# Editing a minibinder at the catalytic site of an L,D-transpeptidase

A cysteine is the signature residue of this site: L,D-transpeptidases use it as their nucleophile when cross-linking the bacterial cell wall. The target was one such enzyme from Pseudonocardiaceae, possibly a single domain of it, and the binder was a 67-residue miniprotein.

Target sequence: MRVLLVLAAVLAASACGQTQAASPSVSGAPSVSPSPEALLPQPAPPRAPVNPCEIANGACVRLSTSESWLISNGAVSYGPVTSAFGMAGYETPTGRFQVLRKVRDEISYDFDNTPIPYAVYFTDYGIAFHQGDVAPASSHGCVHLAEDAAARFFDTLQPGAEVQILA

Starting binder: MPYYAFTPADRAIVERDYRLALRLGLPEYAEALAAARDTPAVHPVFRGFYREAFRRYPEEARHLSFV

Modelled complex:
């Protein structure tokens, strides 16, 4: 249902134009100095982790501390991560190696068809990084990594990448 | 030399590799496994066997690995 009712009340009051005489323009804003934050001591960046190995790119393992790293351009790019290695009688070899091949869903036939996911082989006799139990003395020679570390090693390492295993 | 004492599971692994070495036509490794079983000398025999099996029969040996 329509019902109009208008009530306009416009009250305009007062344009008075007065031109003020131009004052001389004073540019009173000095060029500001550099930000005060730039003059304060900056916190030191975190120290990069020290590469324990001699390799510039690849995987570094230290058996004495049960630790592994990925190395890129001479610096630690990932790790340390806890790792496990061969028990007495099944010693993980020390020295310099290269990644030979990778198998994402590997099975060890010789060890009762044991699943060894994310296998990264670095010997021509069946020693690899893979996902496994990282408890001490849990390996028959391979380097065990927890799942997320094993996947990271698998995705990062390519055939020909260096592997250095320290005592 | 301290070595891990061979368990029934470890002996079963040596016996399995003995049979595999014969099946692959590598009787020298089968004999070496049998001679070195129950001793630490079996470890270099495993490594030698796996290396030769990979070299000669890469498809048959592709899943030979330690754990």
């Amino acid at each position: 249902m329509r019902v109009l009712l208008v009530l306009a009340a416009v009250l305009a009051a007062s344009a008075c134009g007065q031109t003020q005489a131009a004052s001389p323009s004073v540019s009173g804003a000095p060029s500001v100095s550099p930000s005060p934050e730039a003059l304060l001591p900056q916190p030191a960046p975190p120290r990069a982790p020290v590469n324990p190995c001699e390799i510039a790119n690849g995987a570094c393992v230290r058996l004495s501390t049960s630790e592994s790293w990925l190395i890129s351009n001479g610096a630690v790019s990932y790790g340390p991560v806890t790792s496990a290695f061969g028990m007495a009688g099944y010693e993980t070899p020390t020295g310099r190696f290269q990644v030979l091949r990778k198998v994402r869903d590997e099975i060890s036939y010789d060890f009762d068809n044991t699943p060894i996911p994310y296998a990264v082989y670095f010997t021509d006799y069946g020693i690899a990084f893979h996902q496994g139990d990282v408890a001490p003395a849990s390996s028959h020679g391979c380097v065990h990594l927890a799942e997320d570390a094993a996947a990271r090693f698998f995705d990062t390492l390519q055939p020909g990448a260096e592997v250095q295993i320290l005592a | 030399m301290p070595y891990y004492a061979f368990t029934p599971a470890d002996r079963a692994i040596v016996e399995r590799d003995y049979r595999l070495a014969l099946r692959l036509g590598l009787p020298e490794y089968a004999e070496a496994l049998a001679a070195a079983r129950d001793t630490p000398a079996v470890h270099p025999v495993f490594r030698g066997f796996y290396r030769e099996a990979f070299r000669r029969y890469p498809e048959e040996a592709r899943h030979l690995s330690f754990v």

All structures and binding outcomes here were computed, and none was measured in an experiment.

The cysteine, Cys142, lay in a site formed mostly by loops, which the binder approached with helix 1, helix 3 and its C-terminal tail. Below, residues numbered up to 67 belong to the binder and higher numbers to the target. Each step made a single edit to the incumbent, the leading design at that point, and was compared with it.

## The helices facing target Asp110 and Phe111

Step 1, p.Tyr50Trp, made predicted binding much weaker. Tyr50, on helix 3, had hydrogen-bonded to Asp110 while lying against both it and Tyr125. The variant could not be placed reliably on the target, so its contacts were unknown. Plausibly the larger indole could not reproduce the fit and hydroxyl bond of tyrosine.

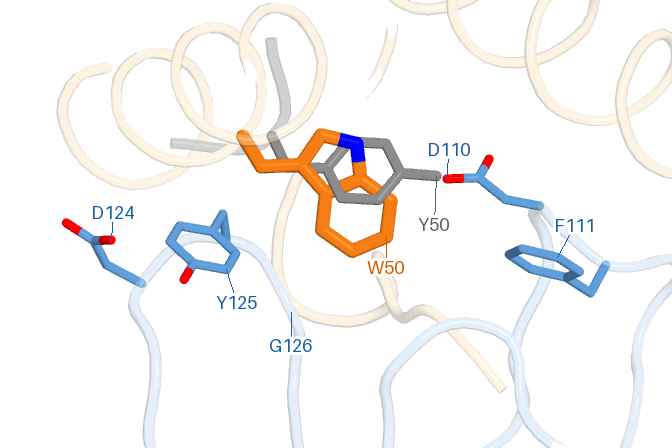
The p.Tyr50Trp edit near target Asp110, Phe111 and Tyr125, with the old side chain gray, the new one orange and target residues blue. Throughout, dashed lines are the polar contacts of just the one model drawn; some don't hold up in repeat predictions, and the text doesn't count them.

In step 2, p.Arg16Lys was predicted to be neutral. On helix 1, arginine had formed a salt bridge with Asp112 and a hydrogen bond to the Asp110 backbone. Lysine instead bonded to the Tyr109 backbone and rested against Asp110, while Val67 lost its bond to Ser139. The salt bridge appeared dispensable, and the incumbent stayed.

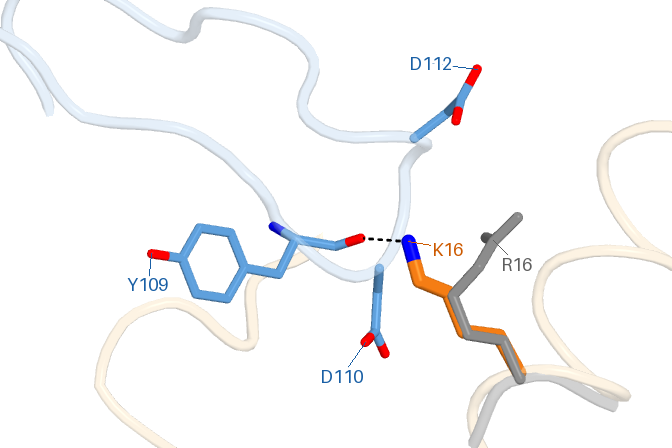
The p.Arg16Lys edit with target Tyr109, Asp110 and Asp112.

With p.Phe46Met in step 3, predicted affinity increased greatly, and the variant became the incumbent. The phenylalanine on helix 3 had only grazed Tyr90, whereas methionine settled against both Tyr90 and Phe111. A flexible, nonpolar chain probably fitted these aromatic rings better than a rigid ring did. The gain came even though Arg16 lost its salt bridge to Asp112.

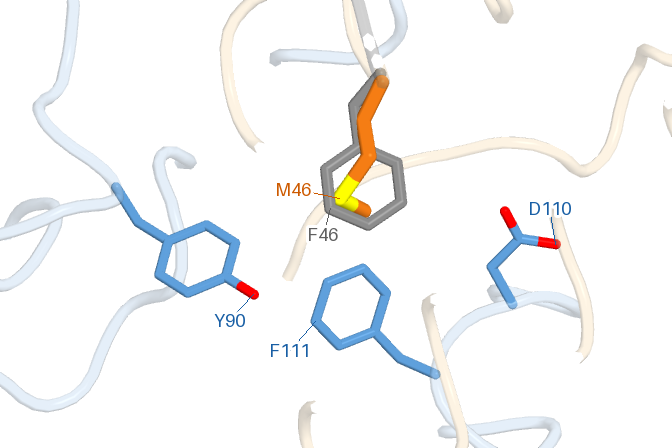
The p.Phe46Met edit with target Tyr90, Asp110 and Phe111.

## The tail and the surface around target Tyr125

Step 4 introduced p.Val67Ala, which scored below the incumbent. The terminal valine had nestled among Phe111, Thr114, Ile116 and His140. Alanine kept the Phe111 contact and the backbone bonds to Ser139 and His140, but lost the remaining packing and the bond to Gly141. A methyl group seemed too small to fill this space.

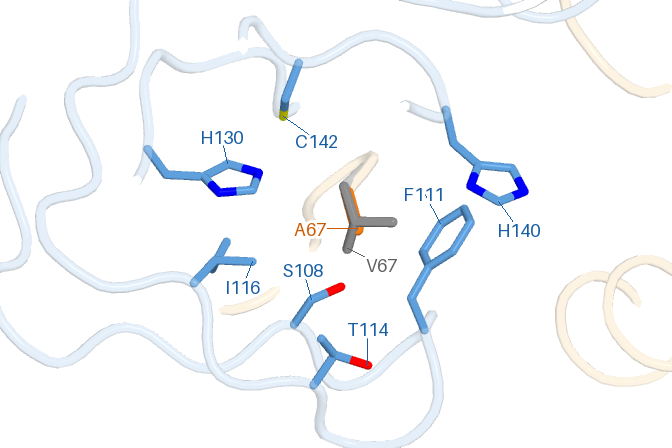
The p.Val67Ala edit among target Phe111, Thr114, Ile116, His140 and Cys142.

The p.Arg47Phe variant of step 5 was expected to be a weaker binder. On helix 3, arginine had leaned on Tyr125. Phenylalanine kept that contact and added Ile127, while Phe54 gained contacts with Asp124 and Tyr125. The added packing did not explain the decline, though losing a positive charge near Glu91 may have mattered.

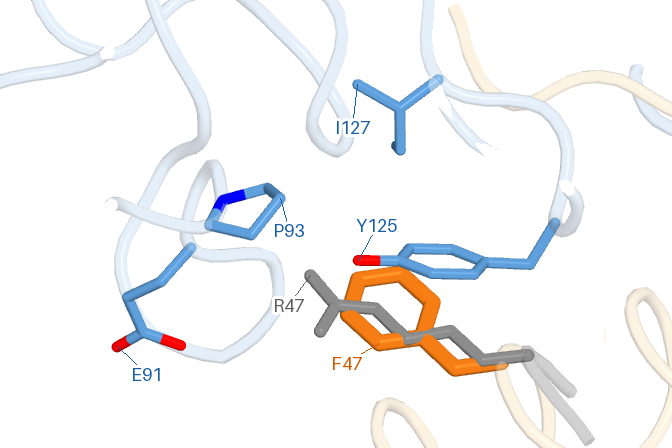
The p.Arg47Phe edit near target Glu91, Tyr125 and Ile127.

Predicted affinity decreased sharply with p.Ser65Trp in step 6. This tail serine had hydrogen-bonded to Ser108 through both side chain and backbone, and sat against Tyr121 and Gly126. No dependable binding arrangement emerged for the variant, probably because tryptophan was too bulky for so close a fit.

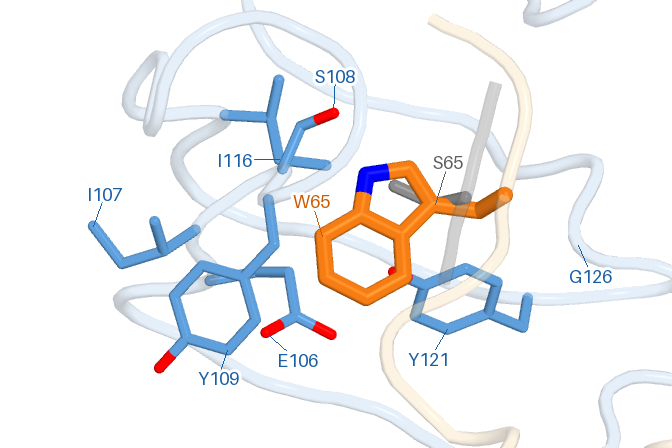
The p.Ser65Trp edit near target Ser108, Tyr121 and Gly126.

## The helices near target Tyr90 and Asp110

In step 7, p.Asp10Arg was predicted to be strongly deleterious. The aspartate on helix 1 had hydrogen-bonded to His140. Arginine bonded instead to the Ala88 backbone and lay against Tyr90, while Met46 lost Phe111 and Val67 lost Thr114. The long, oppositely charged side chain may have disturbed the neighbouring nonpolar packing.

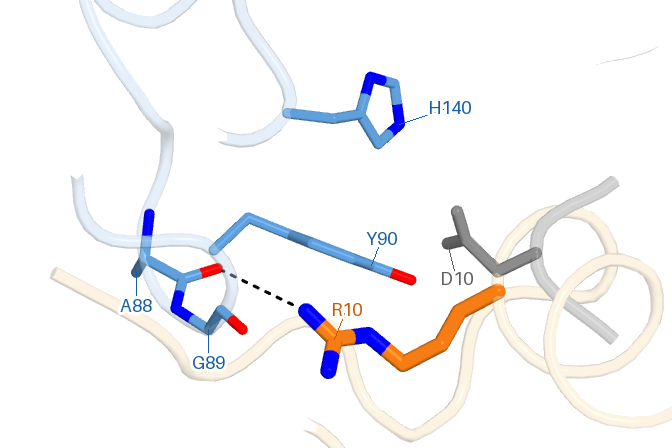
The p.Asp10Arg edit with target Ala88, Tyr90 and His140.

Step 8, p.Ile13Val, gave stronger predicted binding and was carried forward. Isoleucine had contacted Phe111, and valine reached both Phe111 and Asp110. Removing a little bulk perhaps let helix 1 sit closer to this loop while keeping a nonpolar surface against the ring.

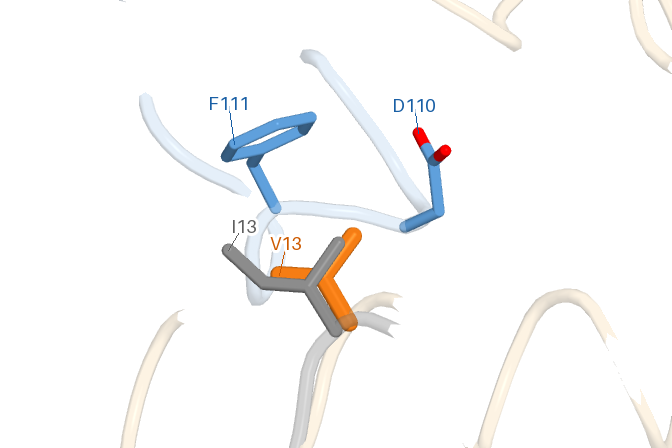
The p.Ile13Val edit with target Asp110 and Phe111.

Step 9 made p.Pro40Gln, which scored above the incumbent and replaced it. Neither residue at this helix 3 position made a lasting target contact. Elsewhere, Asp10 and Thr39 gained contact with Tyr90, and Arg16 with Asp110. Arg47 lost a bond to the Glu91 backbone, and His63 lost some packing. The effect was presumably indirect, perhaps because removing proline let the helix adjust.

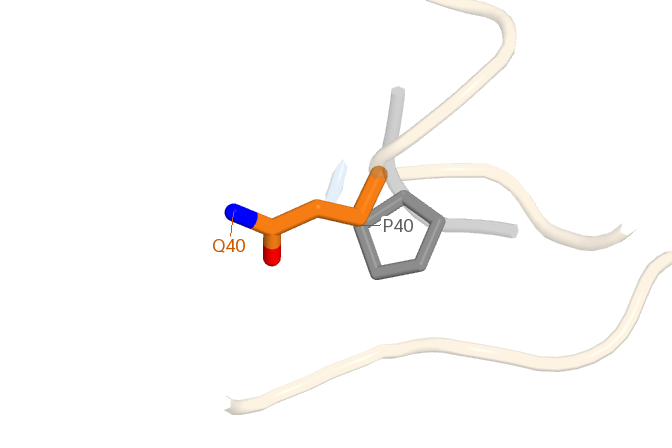
The p.Pro40Gln edit, with no target residue close enough to be drawn.

Predicted binding was weaker after p.Asp17Val in step 10. Asp17, on helix 1, had rested against Asp110 despite their like charges, and valine hardly reached it. The tail gained contacts, but Tyr4 lost Ala88 and Gly89, and Asp10 lost its packing with Tyr90. Any relief of repulsion was apparently outweighed by a poorer fit near the binder's N-terminus.

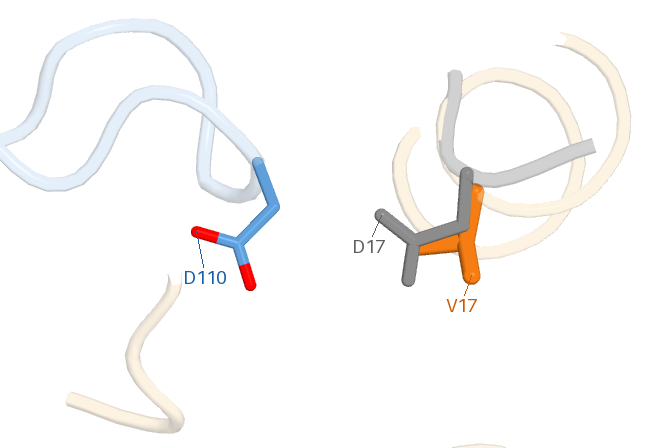
The p.Asp17Val edit beside target Asp110.

## Around the target's aromatic residues

Step 11, p.Phe66Thr, scored far below the incumbent. The tail's phenylalanine had been surrounded by Tyr90, Phe111, Ile127 and His140. Threonine kept the backbone bond to Gly126 and added hydrogen bonds to the Gly126 and His140 backbones, but gave up all that packing. Asp10 also lost its bond to His140. New polar bonds seemed a poor exchange for a buried ring.

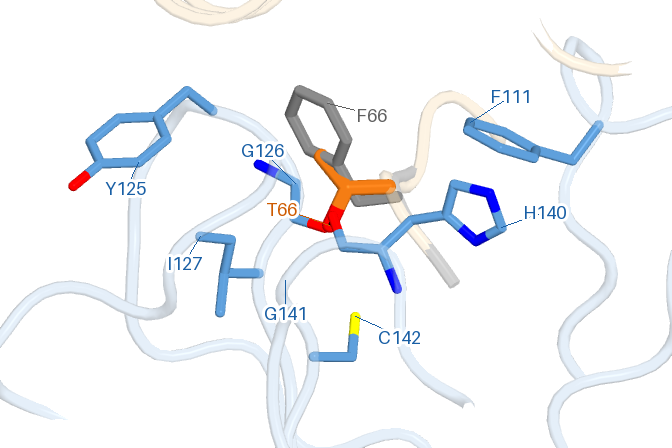
The p.Phe66Thr edit among target Phe111, Gly126, Ile127 and His140.

In step 12, p.Met46Lys decreased predicted affinity. Lysine traded methionine's contact with Phe111 for a salt bridge to Asp110, and both Asp17 and Tyr50 lost their packing against that aspartate. Ser65 also lost its backbone bond to Ser108. Taken with the original phenylalanine, this suggested that position 46 needed a side chain both flexible and nonpolar.

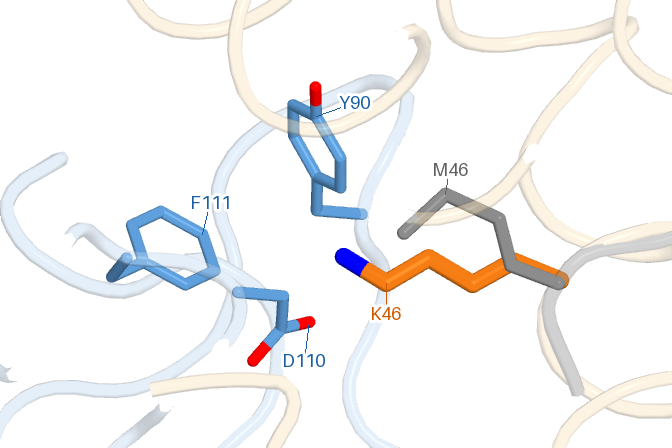
The p.Met46Lys edit with target Tyr90, Asp110 and Phe111.

Step 13 brought p.Tyr50Glu, expected to be a much weaker binder. Tyrosine had still been bridging Asp110 and Tyr125, and the variant's position on the target was too uncertain to assign contacts. Glutamate removed the ring and would have put a negative charge near Asp110. Together with tryptophan, it pointed to a need for tyrosine's particular shape and hydroxyl.

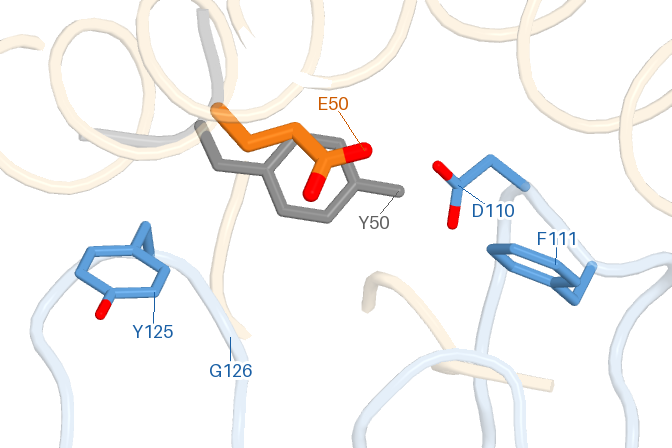
The p.Tyr50Glu variant laid onto the earlier design's pose, with target Asp110, Phe111 and Tyr125.

## The N-terminal loop and helix 1

In step 14, p.Tyr3Arg was predicted to be beneficial, and it joined the incumbent. Tyrosine in the N-terminal loop had made no consistent target contact, and arginine only brushed Ala88. Asp10 meanwhile lost its hydrogen bond to His140. These contacts did not account for the gain.

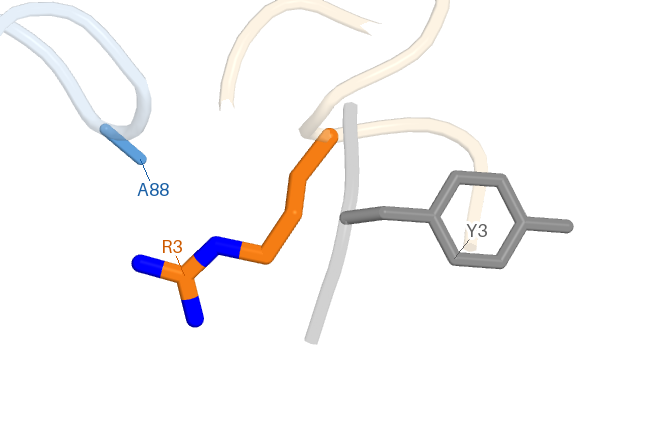
The p.Tyr3Arg edit near target Ala88, with the old binder laid onto the new pose.

The variant of step 15, p.Val13Phe, had weaker predicted binding. Phenylalanine kept Phe111 and reached His140, but gave up valine's contact with Asp110. Asp17 lost Asp110 too, and the tail's contacts shifted. As with isoleucine, a side chain larger than valine may have held helix 1 away from the loop.

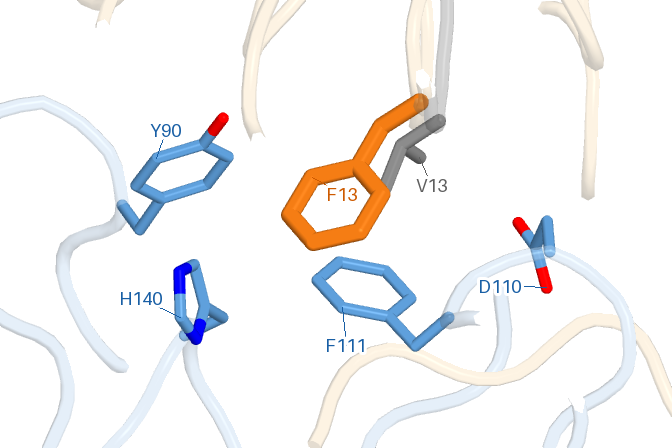
The p.Val13Phe edit with target Asp110, Phe111 and His140.

## Along the target loop from Glu106 to Asp112

Step 16, p.His63Arg, caused a large decrease in predicted affinity. The tail histidine had hydrogen-bonded to Glu106 and touched Ile107. Arginine kept the backbone bond to Tyr109 and lay against that residue, but lost Ile107 and made no bond to Glu106, despite its complementary charge. Arg16 and Asp17 also lost packing with Asp110, and Met46 with Phe111. Histidine's compact geometry probably mattered more than charge.

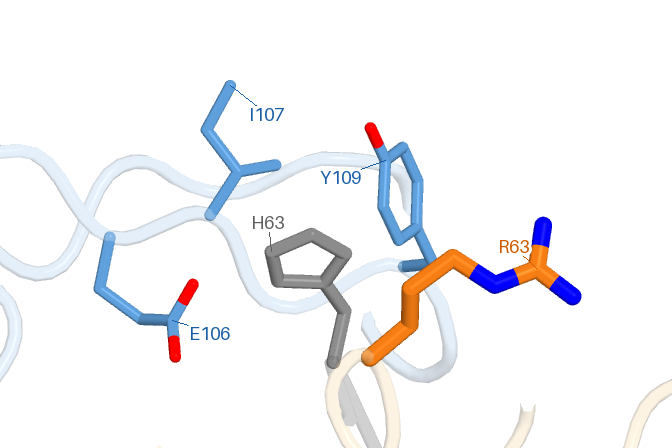
The p.His63Arg edit with target Glu106, Ile107 and Tyr109.

In step 17, p.Ser65Asp was predicted to be deleterious. By then serine was hydrogen-bonding to Tyr121 and the Gly126 backbone, and through its own backbone to Ser108. Aspartate replaced these with a side-chain bond to Ser108. Phe66 gained contacts with Gly141, but Met46 lost Phe111 and His63 lost Ile107. Along with tryptophan, this suggested a space suited to a small, uncharged hydroxyl.

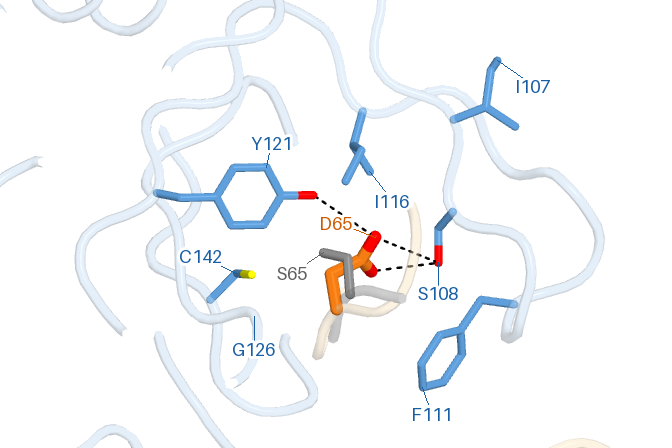
The p.Ser65Asp edit near target Ser108, Tyr121 and Gly126.

Step 18, p.Arg16Leu, left predicted binding essentially unchanged, and the incumbent was kept. Leucine preserved arginine's packing against Tyr109 and Asp110 without its hydrogen bond to the Tyr109 backbone. Since lysine had also been neutral, neither the guanidinium group nor a positive charge seemed necessary here.

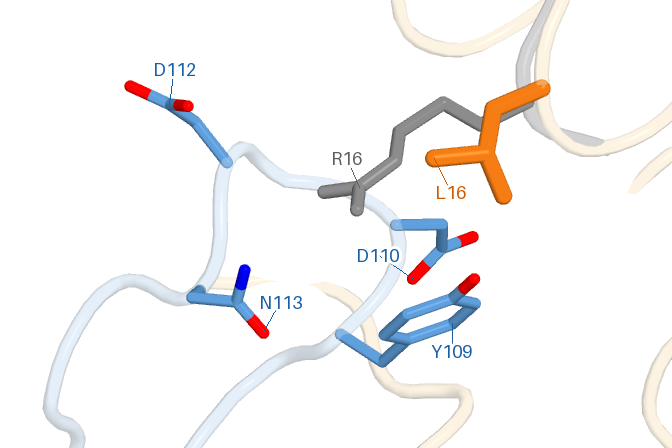
The p.Arg16Leu edit with target Tyr109, Asp110 and Asp112.

## The whole interface

The best design carried p.Phe46Met, p.Ile13Val, p.Pro40Gln and p.Tyr3Arg. It was expected to be a much stronger binder than the starting design, and its interface was modelled with confidence.

Final binder: MPRYAFTPADRAVVERDYRLALRLGLPEYAEALAAARDTQAVHPVMRGFYREAFRRYPEEARHLSFV

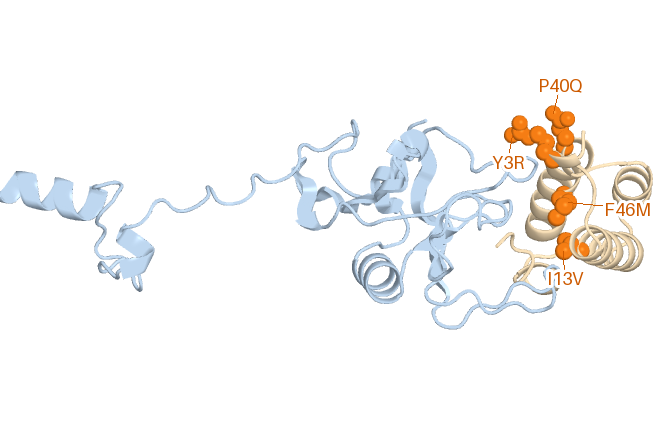
The final complex, with the target pale blue, the binder pale orange and the side chains that differ from the start shown as orange spheres.

The predictions favored a tail that formed backbone hydrogen bonds with Ser108, Tyr109, Gly126 and Ser139 to Gly141, with closely fitted side chains. That meant histidine at 63 to reach Glu106, a small serine at 65 beside Tyr121, a phenyl ring at 66 among Tyr90, Phe111 and Ile127, and valine at 67 against Thr114 and Ile116.

On the helices, they favored tyrosine at 50 between Asp110 and Tyr125, with flexible, nonpolar methionine at 46 and compact valine at 13 against Phe111. Aspartate at 10 and 17 and arginine at 47 outscored the single alternative tried at each, while position 16 was tolerant. Glutamine at 40 and arginine at 3 were preferred despite little or no direct contact.

The changes to avoid, by these predictions, were added bulk at 13, 50 or 65, shrinking 66 or 67, and introducing a charged side chain at 10, 46, 50, 63 or 65 in place of the favored one. Above all, the modelled site favored keeping nonpolar packing around Phe111, even when a new hydrogen bond or salt bridge was available in exchange.